Scientist: The site on this HTH cro/C1-type domain-containing protein mixes basic side chains with small polar residues and tyrosines. How does an antibody pair with those charges while covering the surface between them?

The target is: MKVINHIKEIREAKGIPQYAMADAVGVSRQTMTAIEKGKYNPSLELSLKIAEYFELPFEEIFYLEGKKK

The starting Fv, numbered sequentially along each chain, is: VH: EVQLLESGGGVVQPGGSLRLSCAASGFTFSSHEMNWVRQAPGRGLEWVSAILPDGSRTYYADSVKGRFTISRDNSKNTLYLQMNSLRAEDTAVYYCAKDVFGESDDDDDDDEMYWGQGTLVTVSS VL: DIVMTQSPLSLPVTPGEPASISCRSSQSLVDAAGINPVDWYLQKPGQSPQLLIYLGSFRASGVPDRFSGSGSGTDFTLKISRVEAEDVGVYYCMQMLQDPYTFGQGTRLEIK

Co-folded model of the target and the binder:
């Protein structure tokens, strides 16, 4: 079972460029893209920073595969 | 199949200008950050410039800032490098390269980075 | 600018033996995700560079598992568990943490 995220969808809906979010959370653009595409799951710490950055509940951003949101 | 084809290289005098093109196919060009990398004869690789998928930001090595301009036309799947005030040390093979991941929502992105074959720029009198 | 320093610059290897190439950065490359955005490339004679490893340790598509990348902070290593004749060429590391992106000076791997 794998973690799925809605980071790209949420970021785009808020009109935030990827480079701006990458800077704000402290990752490279390459890392940000890998996270958004699910190639790499962020740590719990980074995931909580992302939820704080979006000002959204954690479960609105991240969920386990097979558990529709 | 991903293809990147550079063109526009040639021989030019110091102080001259050239415009390089890179024709892209086989992937969603508009979703990828694109790069120019050069290699002087017998030397190592040097990153030159990058441009974001939508063209909103450009980045340059210090050695080319103010002289080179990267651009893209997503409707033509083409990357450009305008090179002005050319110097002897700009003599190199210039490669275009796509990044490893595109921003596309589709699953068609690969864990691959493709480079073109390169185009030679020679700056000499 | 972040300086990437490779060693050795020349690496003669007997086929079938392991090889190790080091790359050191002038500052830490670890981002907030714990990832080191370091790429490794191979340029075979007469060819364009090809990607071997990205984000420090992920193998690019089609790259044999005898290639591995490791390291963190300022010290990074590309390992080849068993060198084959087709592995001859110049290996480059590259940091993509921040612009301008920078390459190491290259390591020429040769069969002795």

Colleague: Every structure and binding change here is computed, not measured. Initially, target R29 forms salt bridges with heavy-chain E33 and light-chain D99, and hydrogen bonds with heavy-chain Y59 and light-chain Y101. The acidic CDR-H3 reaches target K8, K37 and K39, while CDR-L1 lies along target G26, V27, T31 and Y40. Each trial mutates the best design so far, the parent sequence, and only improvements carry forward.

Scientist: True or false: heavy-chain Y59R + F101S + light-chain F58Y would outperform the parent sequence.

Colleague: False, it is predicted to underperform. Heavy-chain R59 loses the tyrosine's hold on target R29, and heavy-chain S101 gives up the ring's packing against target T33, A34, K37 and K39. Light-chain Y58 stays peripheral. Either heavy-chain loss could be responsible.

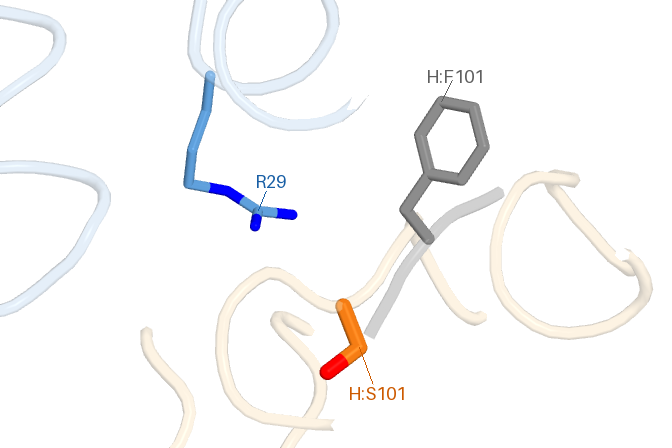
Heavy-chain F101S is shown with target R29, the old side chain in gray, the new in orange and the target in blue. These views use one predicted model apiece and draw its polar contacts as dashes; the text goes by what most predictions agree on, which may be fewer bonds.

Scientist: Give a verdict on heavy-chain L52R + light-chain L97R + D99R: tighter, looser or the same?

Colleague: Looser, the model says. Light-chain R99 forfeits the salt bridge to target R29, and heavy-chain R52 packs against target Y19 but no longer R29. Light-chain position 97 remains marginal. Extra positive charge probably suits this basic patch poorly.

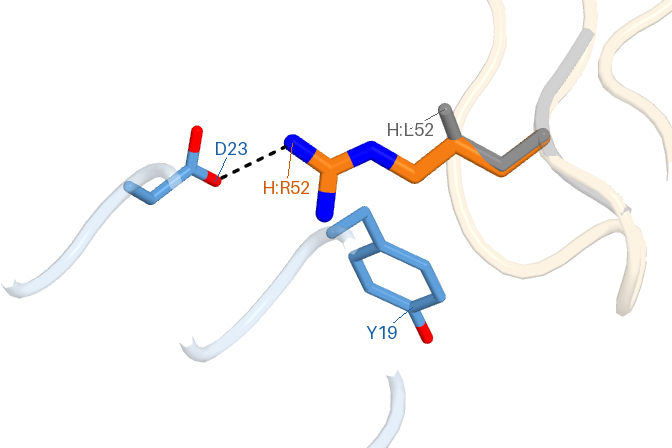
Heavy-chain L52R is shown with target Y19 and D23.

Scientist: Is heavy-chain R57S + S104T + light-chain L97I a stronger binder or a weaker one?

Colleague: A weaker one, by prediction. Heavy-chain S57 no longer reaches target Y19, and light-chain I97 loses a faint contact with target S28. Heavy-chain T104 keeps the backbone hydrogen bond to target K37, but heavy-chain Y59 loses its bond to target R29, which may contribute.

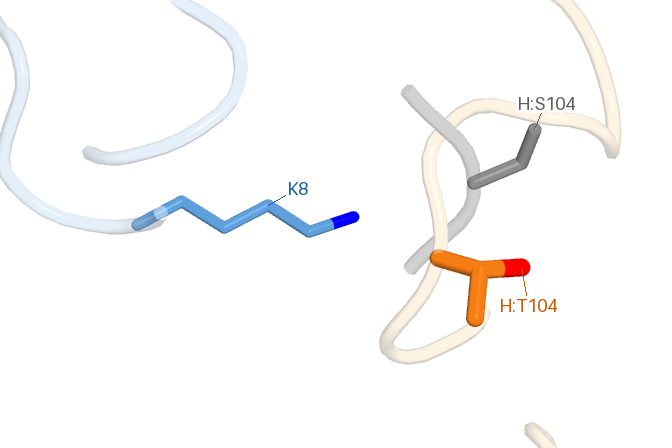
Heavy-chain S104T is shown with target K8.

Scientist: True or false: heavy-chain D105R + D111A would beat the parent sequence.

Colleague: False, they are predicted to tie. Heavy-chain position 105 switches its salt bridge from target K8 to E9. Heavy-chain A111 cannot pair with target K39, but heavy-chain D109 takes over, so the loop seems to compensate.

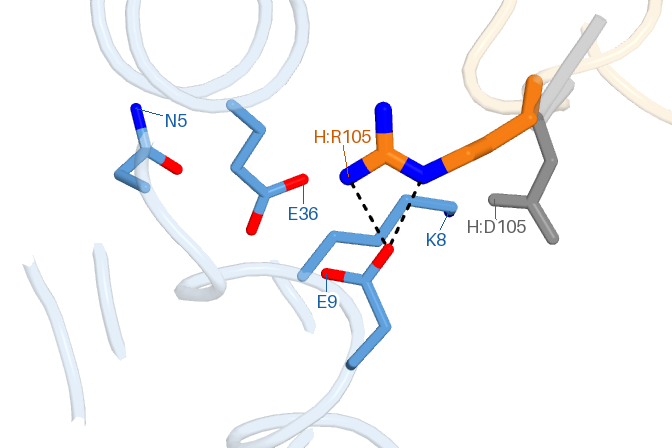
Heavy-chain D105R is shown with target N5, K8, E9 and E36.

Scientist: What is the verdict on light-chain D31L + Y54S + Y101N?

Colleague: Much looser, as modelled. Light-chain L31 abandons target V27 and T31 for backbone bonding with S43, and light-chain N101 loses the hydrogen bond to target R29. Light-chain position 54 has no lasting contact either way. The pose shifts and CDR-L1 loses its bonds to target G26 and Y40, suggesting that the original polar contacts help position the antibody.

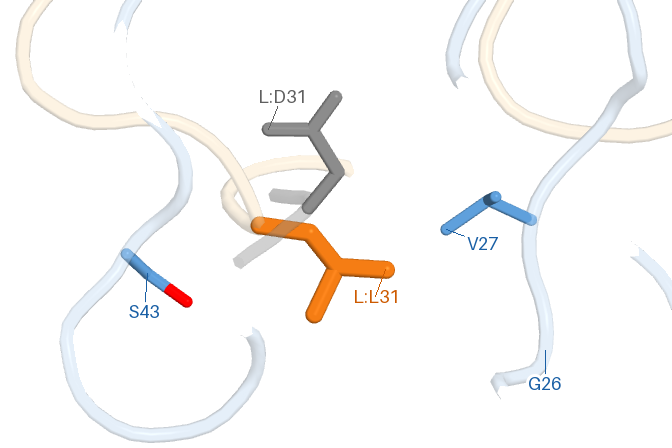
Light-chain D31L is shown with target G26, V27 and S43.

Scientist: Which describes heavy-chain Y59N + F101M + G102E, stronger or weaker?

Colleague: Weaker, in the prediction. Heavy-chain M101 keeps the phenylalanine's packing partners, and heavy-chain E102 keeps the backbone bond to target K37. The likelier trouble is at target R29, which loses heavy-chain position 59 and light-chain D99 and Y101, despite gaining a salt bridge with heavy-chain D99.

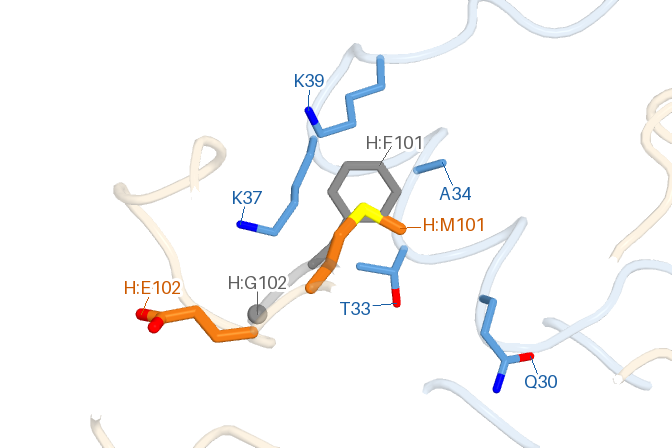
Heavy-chain F101M + G102E is shown with target Q30, T33, A34, K37 and K39.

Scientist: True or false: heavy-chain Y59F + D105G + light-chain D31Y would outperform the parent sequence.

Colleague: False, it is expected to underperform. Heavy-chain F59 still rests against target R29 but lacks the hydrogen-bonding hydroxyl. Heavy-chain G105 drops the salt bridge to target K8, and light-chain Y31 drops the hydrogen bond to target T31. The costs cannot be separated.

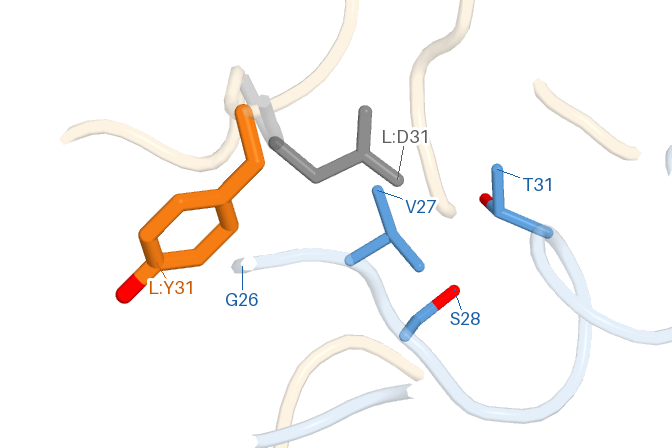
Light-chain D31Y is shown with target G26, V27, S28 and T31.

Scientist: Tighter, looser or the same for heavy-chain Y59D + S104T + light-chain D39L?

Colleague: Looser, as computed. Despite its complementary charge, heavy-chain D59 does not engage target R29, perhaps because it is too short. Heavy-chain T104 loses the backbone bond to target K37 this time, and light-chain L39 adds only a glancing contact with target Q30.

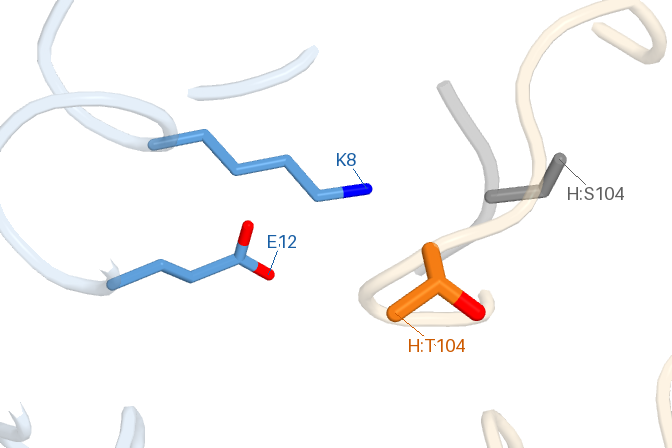
Heavy-chain S104T is shown with target K8 and E12.

Scientist: Does heavy-chain G102S + light-chain L55M + Y101L make a stronger binder or a weaker one?

Colleague: A weaker one, the model predicts. Light-chain M55 extends its packing from target Q30 to A34. However, heavy-chain S102 loses the backbone bond to target K37, and light-chain L101 cannot hydrogen bond to target R29. The added packing apparently fails to compensate.

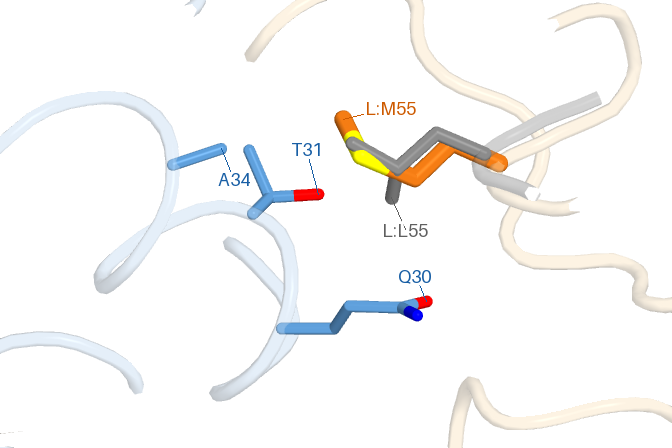
Light-chain L55M is shown with target Q30, T31 and A34.

Scientist: True or false: heavy-chain R57K + V100A + S104G would beat the parent sequence.

Colleague: False, predicted binding falls. Heavy-chain K57 still meets target Y19, and heavy-chain position 100 remains out of contact. Heavy-chain G104 loses the backbone bond to target K37, although heavy-chain D111 gains a salt bridge there. The contacts give no clear explanation.

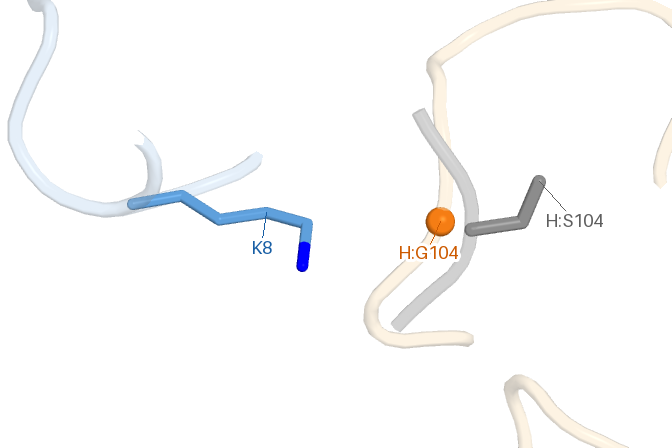
Heavy-chain S104G is shown with target K8.

Scientist: Give a verdict on heavy-chain F101L + light-chain F58R.

Colleague: Tighter, by prediction, so this becomes the parent sequence. Heavy-chain L101 covers less than the ring, keeping target A34 and K39. Light-chain R58 packs against target K39 and Y40, where phenylalanine only grazes K39, and light-chain L55 also gains target Y40. That packing may outweigh placing arginine near lysine, though neither mutation is tested alone.

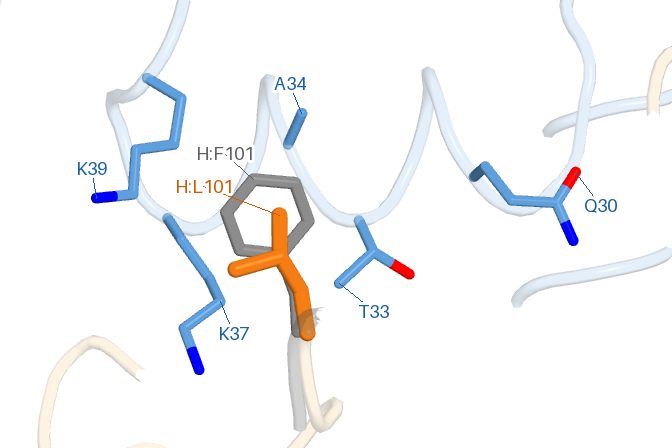
Heavy-chain F101L is shown with target Q30, T33, A34, K37 and K39.

Scientist: Is heavy-chain S104G + D109S stronger or weaker than this new parent sequence?

Colleague: Neither, it is modelled to bind equivalently and is not kept. Heavy-chain S104 only brushes the target in this parent sequence, and heavy-chain D109 has no stable partner, so there seems little to lose. The salt bridge from heavy-chain D105 to target K8 disappears without evident cost.

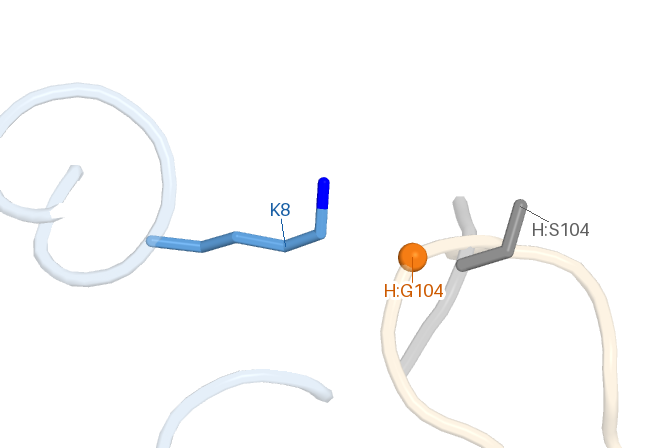
Heavy-chain S104G is shown with target K8.

Scientist: True or false: heavy-chain R57M + D105Y + light-chain A33Y would outperform the parent sequence.

Colleague: False, it is predicted to fall far short. Heavy-chain M57 retains target Y19, while heavy-chain Y105 trades the salt bridge with target K8 for packing on K8 and E9 and a hydrogen bond to E9. Light-chain A33 sits lightly against target V27, T31, I35 and L46, whereas tyrosine only skims target S43, so the ring may not fit. Target Q30 also loses light-chain M96 and Y101.

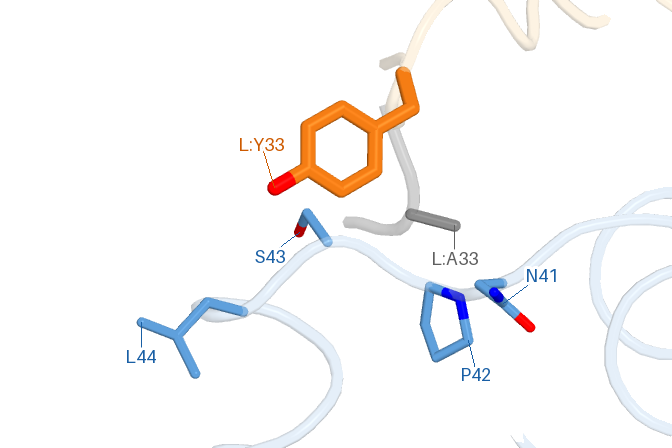
Light-chain A33Y is shown with target N41, P42, S43 and L44.

Scientist: Tighter, looser or the same for heavy-chain M113G + light-chain G56N + M96L?

Colleague: Tighter, as computed, and all three mutations join the parent sequence. The contacts do not explain why. Heavy-chain position 113 and light-chain position 56 have no persistent target contact before or after, light-chain L96 eases away from target Q30, and heavy-chain L101 loses target K39.

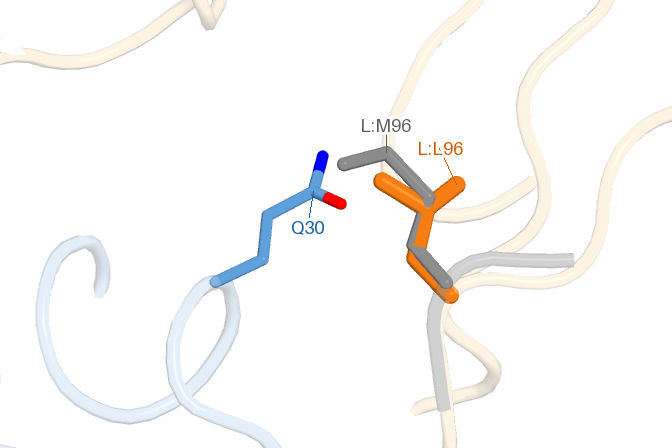
Light-chain M96L is shown with target Q30.

Scientist: Which describes heavy-chain L101F + light-chain R58F + L97F, stronger or weaker?

Colleague: Far weaker, in the model. Heavy-chain F101 recovers its broad packing, but light-chain F58 loses arginine's packing on target K39 and Y40 and its hydrogen bond to the K39 backbone. This fits a useful role for that arginine, although light-chain F97, which loses a slight contact with target S28, could also hurt.

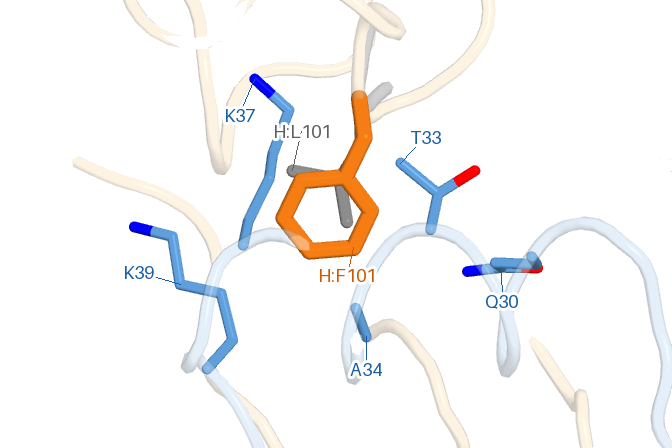
Heavy-chain L101F is shown with target Q30, T33, A34, K37 and K39.

Scientist: Which design is best overall?

Colleague: The one carrying heavy-chain F101L + M113G + light-chain G56N + F58R + M96L. It is predicted to bind far better than the start, with moderate confidence in the interface.

Its sequence is: VH: EVQLLESGGGVVQPGGSLRLSCAASGFTFSSHEMNWVRQAPGRGLEWVSAILPDGSRTYYADSVKGRFTISRDNSKNTLYLQMNSLRAEDTAVYYCAKDVLGESDDDDDDDEGYWGQGTLVTVSS VL: DIVMTQSPLSLPVTPGEPASISCRSSQSLVDAAGINPVDWYLQKPGQSPQLLIYLNSRRASGVPDRFSGSGSGTDFTLKISRVEAEDVGVYYCMQLLQDPYTFGQGTRLEIK

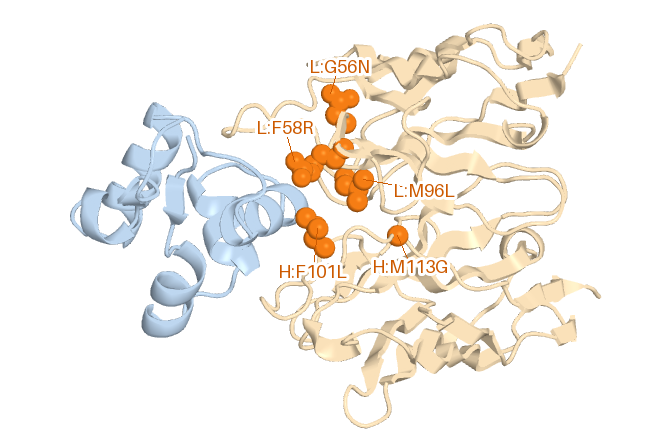
The final complex shows the target in pale blue, the binder in pale orange and side chains that differ from the start as orange spheres.

Scientist: So what does this target want from a binder?

Colleague: The predictions favor surrounding target R29 with acids at heavy-chain 33 and light-chain 99, and tyrosines at heavy-chain 59 and light-chain 101. Every trial replacing either tyrosine fares worse, though always alongside other mutations. They also favor side chains long enough to reach target Y19 at heavy-chain 52 and 57, light-chain D31 bonding to target T31, and a small residue at light-chain 33.

Around target A34, K39 and Y40, the preferred pair is heavy-chain leucine 101 with light-chain arginine 58. CDR-H3 supplies backbone bonds and acids to the target's lysines, with some freedom in which aspartate pairs up. The predictions argue against crowding target R29 with arginines, putting bulky residues at light-chain 31 or 33, and assuming that more packing will repay lost hydrogen bonds.